Reading a nanobody's grip on an ASCH domain, one mutation at a time

The surface that the binder covers is a mixed one. Neighbouring strands supply a greasy patch of tryptophan, isoleucine and leucine beside a polar stretch of serines and an arginine. Around them, loops and the chain's start bring in acidic groups. The target is the ASCH domain-containing protein from candidate division MSBL1, and the sequence used may be one domain of it. The binder is a nanobody, a single antibody domain that reaches its target mainly through three variable loops, the CDRs.

Target sequence: MDRLFVPLKTEPFQWFRSGKKKWELRGISSQFNRDTVVPSRSVELRKGYNGESIWGIVDCVETFGSLESVVDNLDFRAIIPPTETRGGFLSRAKELLSGYDEFIAFRVLIEDKEK

Starting binder sequence: QVQLQESGGGLVQSGGSLRLSCAASRNISSFNATGWYRQAPGNQRELVASILPDGRTVYVDSVKGRFTISRDIAENTVYLQMNSLNPEDTAVYYCKGFSASGRSYDEYWGKGTQVTVSS

Backbone model:
């Protein structure tokens, strides 16, 4: 069965594991778009390309034409938990997603397992 | 060609329990996910619980500890045990099967079963 593969840096991975992060935000690309990111699809959240994984399911999907519209519609602390202000989130997100004009956000419900 | 048939809905008082069943016309372990969704009046359909091919389970926060999804592969049936029900759980509950390959996917929905929780 085909899954959505989501490689993550260490911090975002740990934020999903702890439950602080609910949403993954990506620039729209051949890997992440409305055809590949669909509700009910199983998701592998992997630390890097060779690390451990946690599994989940895509809960809901939203697309945006700007990072400003992301923060206007979603709780930015559920995307990048350390960010405390709208401006802090935008500054960090613009750096991370430099070069993208369109964005996709998807909420992941992670598997229910004990820590 | 895939059929999903829900049963077990009804009227129950707050604090009560219900068990929903979803019988599938084909092997349920062939789906990427099989699960339960619900839709209350005026709301969008939302995920409640899902079970992955290897048996891992996923729940929304509002039902954790109260609802349990399970399956019987031999009977091609998925269950939702709902305990400690409250009026906010009132909705039509739908069984869903999902499969995906590359850029194509198929969704299969049951007709739904009404769950009504009175105060």
């Amino acid at each position: 069965m085909d899954r959505l593969f989501v490689p993550l840096k260490t911090e975002p991975f740990q934020w999903f594991r702890s439950g602080k992060k609910k949403w993954e935000l990506r620039g729209i690309s051949s890997q992440f778009n409305r055809d590949t990111v669909v509700p009910s699809r199983s998701v592998e959240l992997r630390k890097g390309y060779n690390g451990e994984s946690i599994w989940g399911i895509v809960d809901c999907v939203e697309t945006f034409g700007s990072l400003e519209s992301v923060v206007d519609n979603l709780d930015f602390r559920a995307i990048i938990p350390p960010t405390e202000t709208r401006g802090g989130f935008l500054s960090r997100a613009k750096e991370l997603l430099s070069g993208y004009d369109e964005f996709i956000a998807f909420r992941v419900l992670i598997e229910d397992k004990e820590k | 060609q895939v059929q999903l048939q829900e049963s077990g809905g009804g009227l129950v008082q707050s604090g009560g329990s219900l068990r929903l069943s979803c019988a599938a016309s084909r092997n349920i372990s062939s789906f990427n996910a099989t699960g339960w969704y619900r839709q209350a009046p005026g709301n969008q359909r939302e995920l409640v619980a899902s079970i992955l091919p290897d048996g891992r389970t996923v729940y929304v926060d509002s039902v954790k500890g109260r609802f349990t999804i399970s399956r019987d592969i031999a009977e091609n049936t998925v269950y939702l045990q709902m305990n400690s029900l409250n009026p906010e759980d009132t909705a039509v509950y739908y069984c869903k099967g999902f499969s995906a390959s590359g850029r194509s996917y198929d969704e299969y929905w049951g007709k739904g079963t009404q769950v009504t929780v009175s105060s």

Residues are numbered sequentially along each chain. On the target, the strand residues are Ser40 to Ser42, Trp55 to Ile57, Asp59, Leu109 and Ile110, and the loop residues include Met1 to Arg3, Arg34 to Thr36, Val38, Pro39, Glu111 and Asp112. In the starting model, the binder's CDR2 lies along the greasy patch and the acids beside it: Val58 packs against Ile57 and Leu109, while Arg56 forms a salt bridge with Glu111. CDR3 covers the Val38 to Arg41 stretch and reaches Asp35 and Asp2.

Nothing here is measured: the structures are computed, and the effect of each mutation is inferred from how favourably a structure prediction model rates the interface. Each step changes the running best, which is replaced only when a mutation is predicted to improve it.

The first step puts proline in place of Ala100, in the binder's CDR3. The alanine makes only light contact with the target's Asp2 and Arg41. Which label fits the predicted effect of this mutation: beneficial, detrimental or neutral? Detrimental, and by a large margin, so the starting design remains the running best. The model finds no reliable placement for the variant. Contacts this slight don't explain so large a drop, though proline stiffens a backbone, and this loop may not tolerate that here.

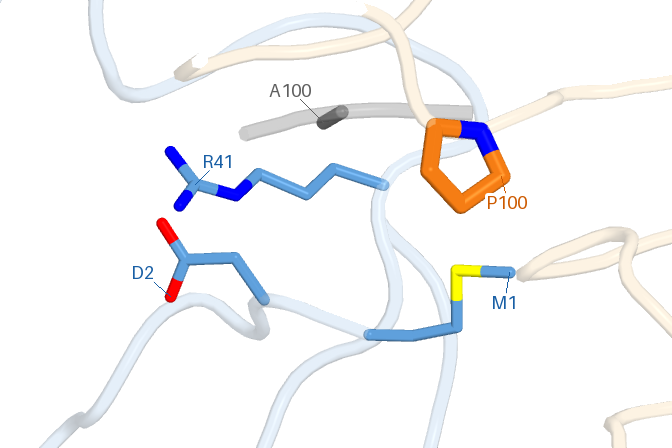
Proline in place of the binder's Ala100, laid onto the earlier design's pose, with the old side chain in gray, the new one in orange and the target's Met1, Asp2 and Arg41 in blue. These views use one predicted model apiece and draw its polar contacts as dashes; some don't hold up in repeat predictions, and the text doesn't count them.

Next, lysine takes the place of Leu52 in CDR2. The leucine lightly touches the target's Ser42, Trp55 and Gly56. How would you classify the mutation's predicted effect on interface affinity: enhancing, neutral or detrimental? Detrimental, and plainly so; the running best is unchanged. No trustworthy pose comes back, so there are no new contacts to read. A likely reason is that lysine brings a charge to a spot beside tryptophan, where a greasy side chain is more at home.

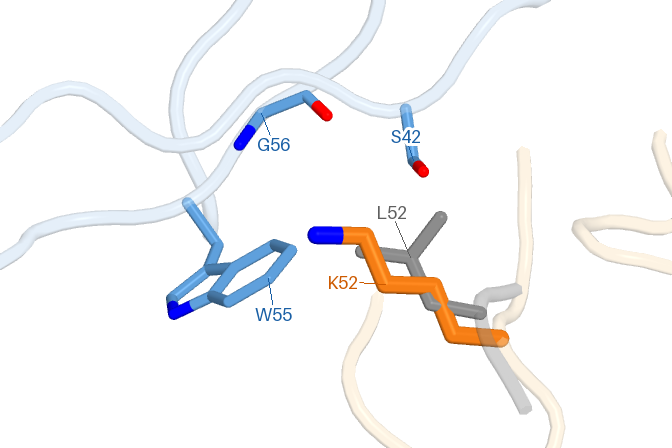
Lysine in place of the binder's Leu52, laid onto the earlier design's pose, near the target's Ser42, Trp55 and Gly56.

Now consider tryptophan in place of Arg103, in CDR3. The arginine's side chain forms a salt bridge with the target's Asp35 and hydrogen-bonds to the backbone of Ser30. Does the tryptophan variant weaken or strengthen the predicted association with the target? It weakens it, severely, and the running best stays put. The model can't place this variant with confidence. Tryptophan is large but uncharged, so it can't replace the salt bridge to Asp35, which probably accounts for at least part of the loss.

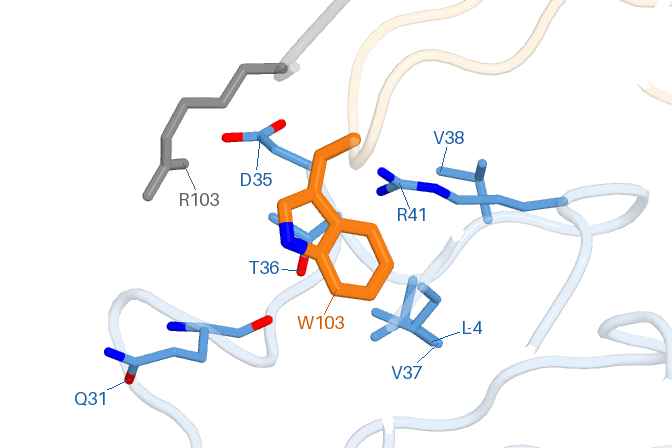
Tryptophan in place of the binder's Arg103, laid onto the earlier design's pose, with target residues including Gln31, Asp35, Val38 and Arg41.

One position earlier in the same loop, arginine replaces Gly102. The glycine has no side chain to offer, but its backbone hydrogen-bonds to the target's Asp2. Is this a neutral change as far as predicted binding goes? No, it's detrimental, and strongly. The running best carries on without it. The variant's pose is too uncertain to show what the arginine would touch. An opposite charge near Asp2 might sound helpful, but a long side chain where there was none may not fit this closely packed loop.

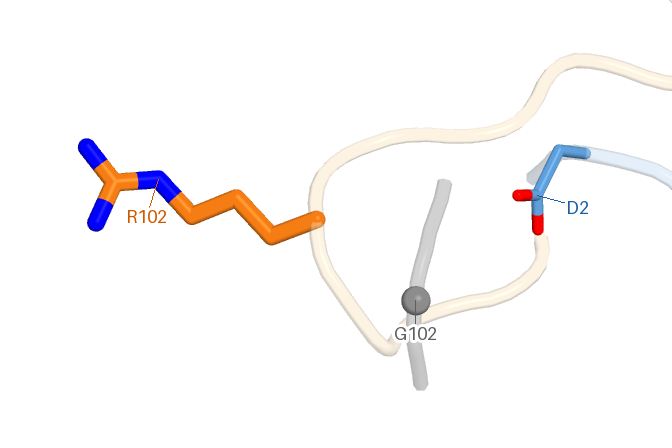
Arginine in place of the binder's Gly102, with the target's Asp2.

The next step returns to Ala100, with its light touch on Asp2 and Arg41, and this time installs leucine. Beneficial, detrimental or neutral: which would you choose for the predicted effect? Detrimental, again by a wide margin, and the running best keeps its alanine. Here too the model commits to no clear arrangement. The lost contacts are too small to explain the result. Leucine is bulkier than alanine, and that extra bulk may be unwelcome, but this is only a guess.

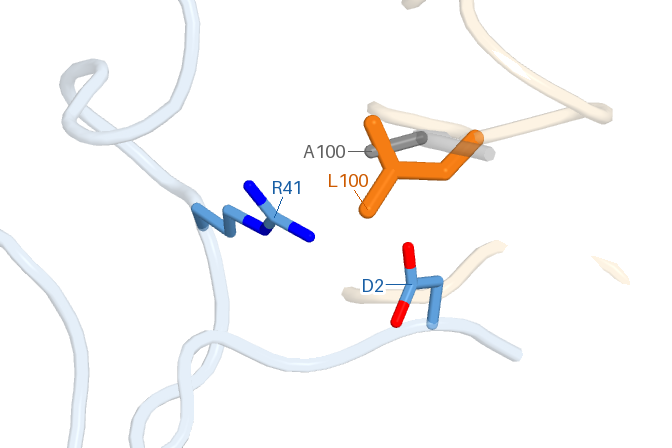
Leucine in place of the binder's Ala100, laid onto the earlier design's pose, near the target's Asp2 and Arg41.

Moving to CDR1, valine replaces Ser30, a small polar residue that just grazes the target's Met1. Would you classify the predicted effect on affinity as enhancing, neutral or detrimental? It is detrimental, a plain loss rather than a drastic one, and the running best doesn't change. The new pose is not dependable. Valine is greasier than serine and might have been expected to suit a methionine, so the contacts give no explanation for this result.

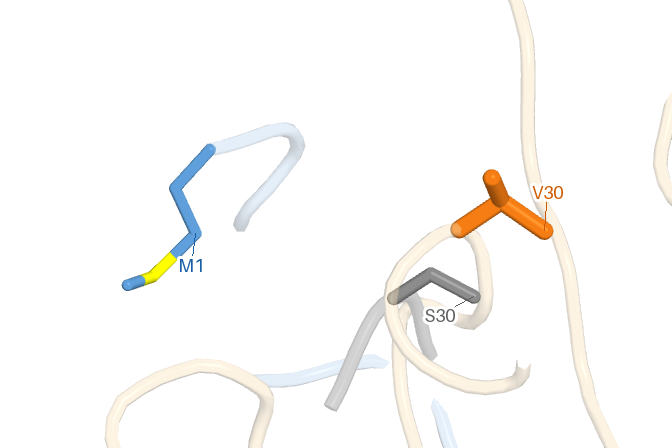
Valine in place of the binder's Ser30, with the target's Met1.

Near the end of CDR3, lysine replaces Glu107, turning a negative charge into a positive one. The glutamate has only a faint contact with the target's Pro39. Does the lysine variant weaken or strengthen the predicted association? It weakens it badly, so the glutamate remains in the running best. The model offers no firm pose. One weak contact with a proline can't account for this; the reversed charge may matter to the binder's own loop, but the contacts don't show it.

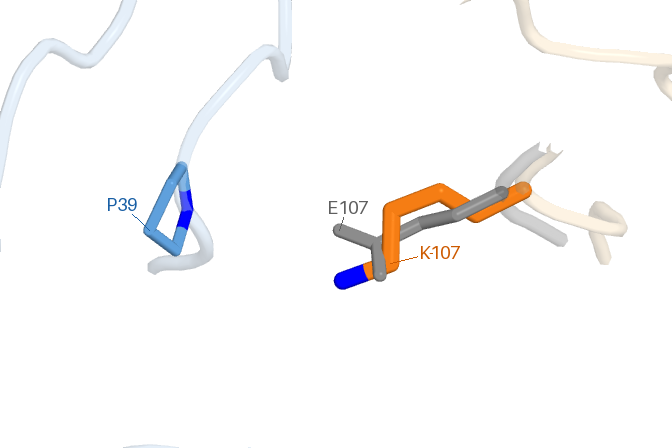
Lysine in place of the binder's Glu107, laid onto the earlier design's pose, near the target's Pro39.

Phe98, also in CDR3, packs against the target's Val38, Ser40 and Arg41. The mutation here is leucine, which is still greasy but smaller and not aromatic. Is it a neutral change for predicted binding? No, it's beneficial, and this variant becomes the running best. Leu98 still packs on Val38 and Arg41. Elsewhere, the binder's Asn32 gains a hydrogen bond to Asp2 and packs on Arg41, and Leu52 now packs on Ile57. In exchange, Tyr37 loses its hydrogen bond to Ser40 and Tyr59 its packing on Asp112. The smaller side chain may let its neighbours settle closer to the target.

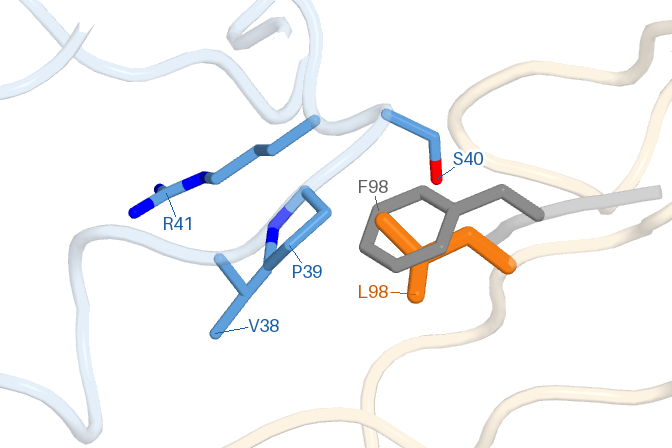
Leucine in place of the binder's Phe98, with the target's Val38, Pro39, Ser40 and Arg41.

With Leu98 in place, attention turns to Asn32 in CDR1. Its side chain now hydrogen-bonds to both Asp2 and Ser42, backbone and side chain alike, and packs on Arg41. The mutation is aspartate, almost the same shape but negatively charged. Beneficial, detrimental or neutral, by prediction? Detrimental, and heavily; the running best keeps its asparagine. No confident placement is found. The likeliest reason is charge: an acid facing the target's Asp2 should be repelled, where the neutral asparagine is not.

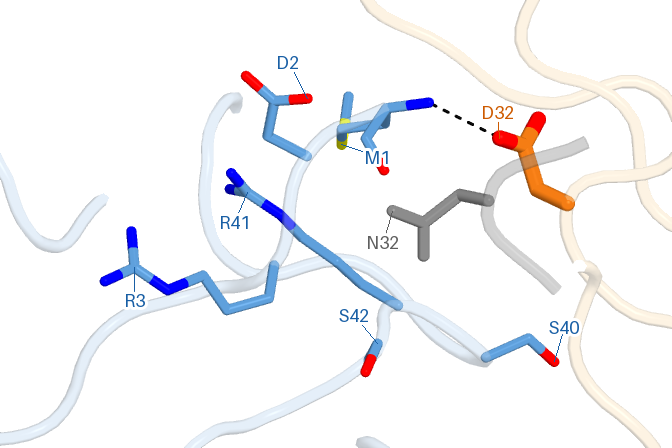
Aspartate in place of the binder's Asn32, with target residues including Asp2, Ser40, Arg41 and Ser42.

In CDR2, isoleucine replaces Pro53, which has no steady contact with the target in the running best. What is the predicted effect on affinity: enhancing, neutral or detrimental? Detrimental, by a large margin, and the running best stands. The variant's pose is unclear. With no contact to lose, the interface doesn't explain the drop. Proline restrains a backbone in a way isoleucine does not, so the loop's shape may be what suffers.

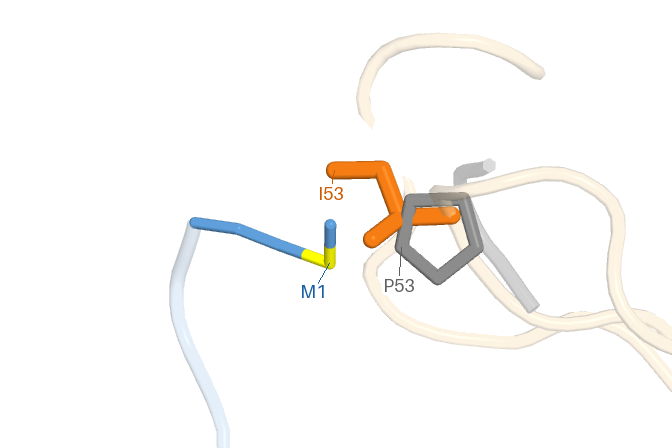
Isoleucine in place of the binder's Pro53, laid onto the earlier design's pose, near the target's Met1.

Val58, at the other end of CDR2, packs against the target's Gly56, Ile57, Leu109 and Glu111. Tryptophan would bring a much larger greasy surface to the same place. Does it weaken or strengthen the predicted association? It weakens it greatly, and the running best retains valine. The model can't settle on a pose. Since the site already suits a greasy residue, size is the probable problem: there may be no room for two aromatic rings.

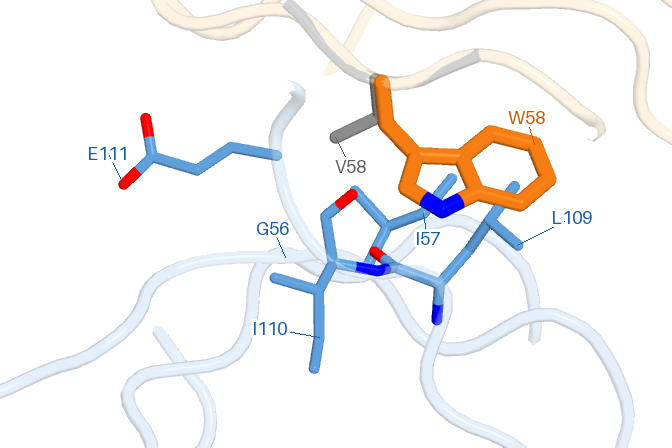
Tryptophan in place of the binder's Val58, laid onto the earlier design's pose, with the target's Gly56, Ile57, Leu109, Ile110 and Glu111.

Proline in place of Ala100 now comes up again, this time with leucine rather than phenylalanine at position 98. The alanine only brushes Asp2. Is the mutation neutral for predicted binding? No, it's beneficial, and the running best now carries both Leu98 and Pro100. The proline itself touches Asp2 as lightly as the alanine did, but the binder's Ser104 gains a hydrogen bond to the backbone of Asp35. Perhaps the stiffer loop now holds a useful shape. The same mutation failed beside Phe98, so its value seems to depend on its surroundings.

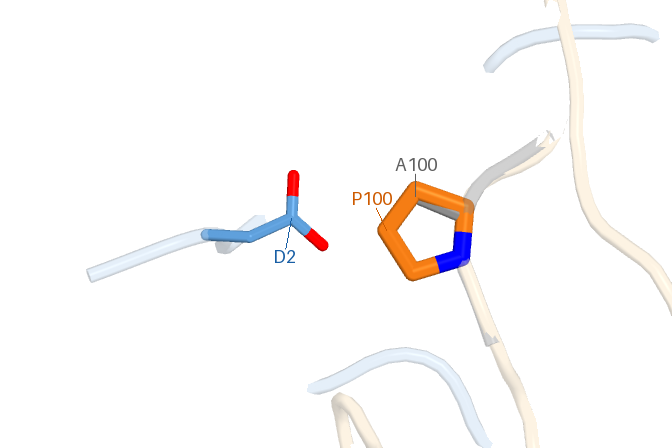
Proline in place of the binder's Ala100 in the design carrying Leu98, with the target's Asp2.

Arg56 in CDR2 packs on the target's Trp55 and Glu111 and forms a salt bridge with that glutamate. Tyrosine could still stack on a tryptophan, but it has no positive charge. Which label suits its predicted effect: beneficial, detrimental or neutral? Detrimental, by a wide margin, so the running best keeps the arginine. The binder is modelled in a different pose, with Tyr56 packing on the target's Trp23 and Leu74 and hydrogen-bonding to the backbone of Asp75. Losing the charge that pairs with Glu111 probably helps to loosen the original arrangement.

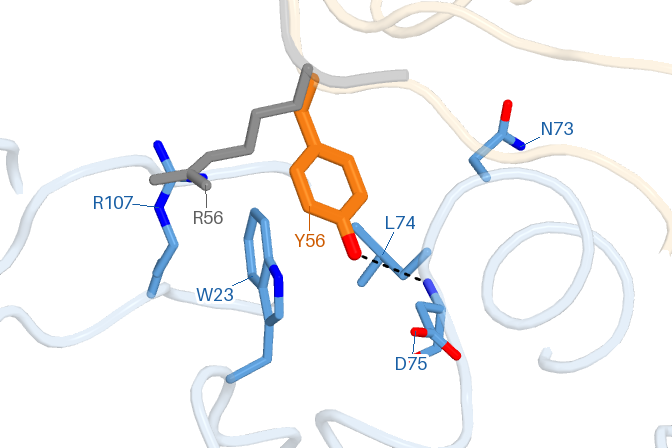
Tyrosine in place of the binder's Arg56, with the old binder laid onto the new pose and target residues including Trp23, Leu74 and Asp75.

Tyr59, just after Val58, has only light contact with the target's Leu109 and Asp112. Serine replaces it, trading a large ring for a small polar group. Is the predicted effect on affinity enhancing, neutral or detrimental? Enhancing, and serine joins the running best. Ser59 hydrogen-bonds to Asp112 through both its backbone and its side chain. Nearby, the binder's Thr57 gains a hydrogen bond to the same aspartate, and Lys64 a salt bridge. Removing the bulky ring may open the way for these polar and charged groups to reach the acid.

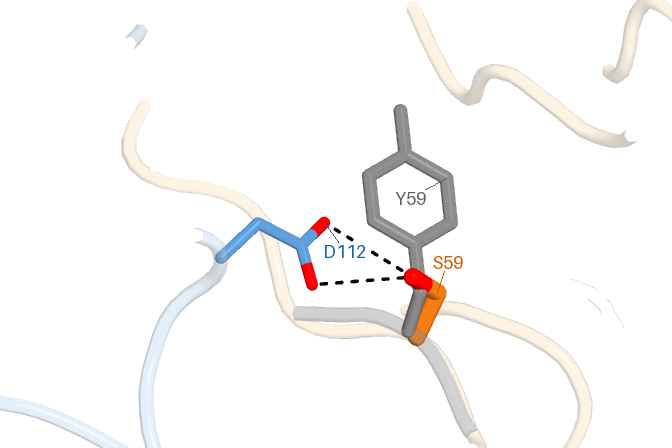
Serine in place of the binder's Tyr59, with the target's Asp112.

Lys96, at the start of CDR3, hydrogen-bonds to Ser40 and to the backbone of Pro39, and packs on Ser40. The mutation is tyrosine. Does it weaken or strengthen the predicted association? It weakens it, by a lot, and lysine stays in the running best. Tyr96 keeps its hydrogen bond to Ser40 and its packing there, and Tyr37 gains a hydrogen bond to the same serine. But the bond to Pro39 is gone, Leu98 shifts its packing from Val38 to Ser40, and Ser104 loses its contacts with Asp35. The bulky ring may disturb the loop around it.

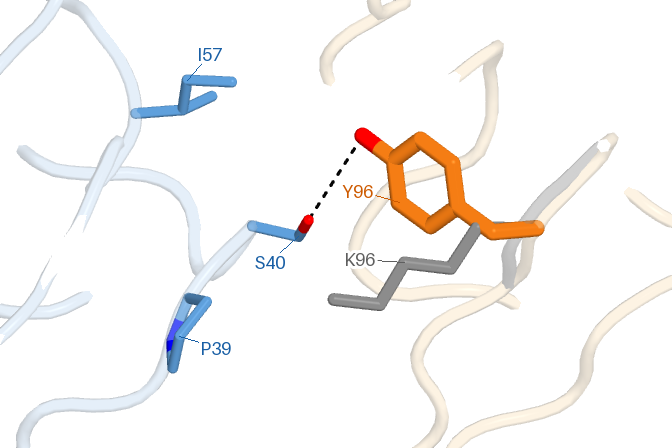
Tyrosine in place of the binder's Lys96, with the target's Pro39, Ser40 and Ile57.

Finally, isoleucine replaces Gly55 in CDR2, a residue with no steady contact with the target. Is this mutation neutral for predicted binding? No, it's detrimental, though not among the steepest losses, and the running best is unchanged. Ile55 makes no steady contact either, but the binder's Leu52 loses its packing on Trp55. A bulky side chain in place of glycine may shift the loop enough to pull that neighbour away.

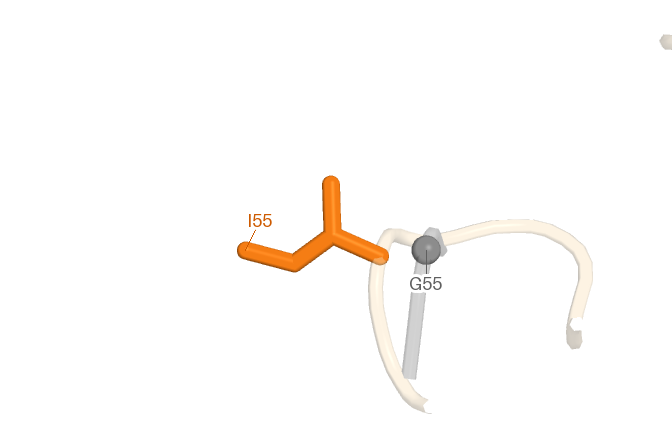
Isoleucine in place of the binder's Gly55, with no target residue close enough to be drawn.

The overall best is therefore the design with Leu98, Pro100 and Ser59, predicted to be far better than the start.

Final binder sequence: QVQLQESGGGLVQSGGSLRLSCAASRNISSFNATGWYRQAPGNQRELVASILPDGRTVSVDSVKGRFTISRDIAENTVYLQMNSLNPEDTAVYYCKGLSPSGRSYDEYWGKGTQVTVSS

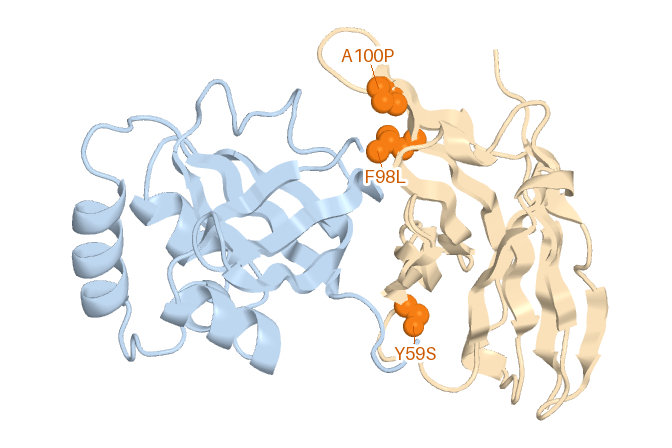
The whole final complex, with the target in pale blue, the binder in pale orange and the side chains that differ from the start as orange spheres.

What does this target want from a binder? Along its greasy strand patch, the predictions favor modest, greasy side chains: Leu52 and Val58 sit against Trp55, Ile57 and their neighbours, and neither a charge at 52 nor a tryptophan at 58 is tolerated. Beside that patch, Glu111 calls for a positive charge, supplied by Arg56. Asp112 is best met by small polar residues, Thr57 and Ser59, with Lys64 adding a charge.

Around Asp2 and Ser42, a neutral side chain that can hydrogen-bond, Asn32, is favored over an acid. Near Ser40 and Pro39, lysine at 96 does better than tyrosine, and at 98 leucine is preferred to phenylalanine against Val38 and Arg41. Proline at 100 helps only alongside that leucine, and leucine at 100 was tried only beside Phe98, so this position should be judged in context. Arg103 and Gly102 mattered in the starting design, but their contacts with Asp35 and Asp2 are no longer part of the final interface, so their present role is uncertain.

The predictions also advise against added bulk at Gly55, and against altering Ser30, Pro53 or Glu107 in the ways tried here, even though these residues touch the target little or not at all. A loop's shape may matter as much as its contacts.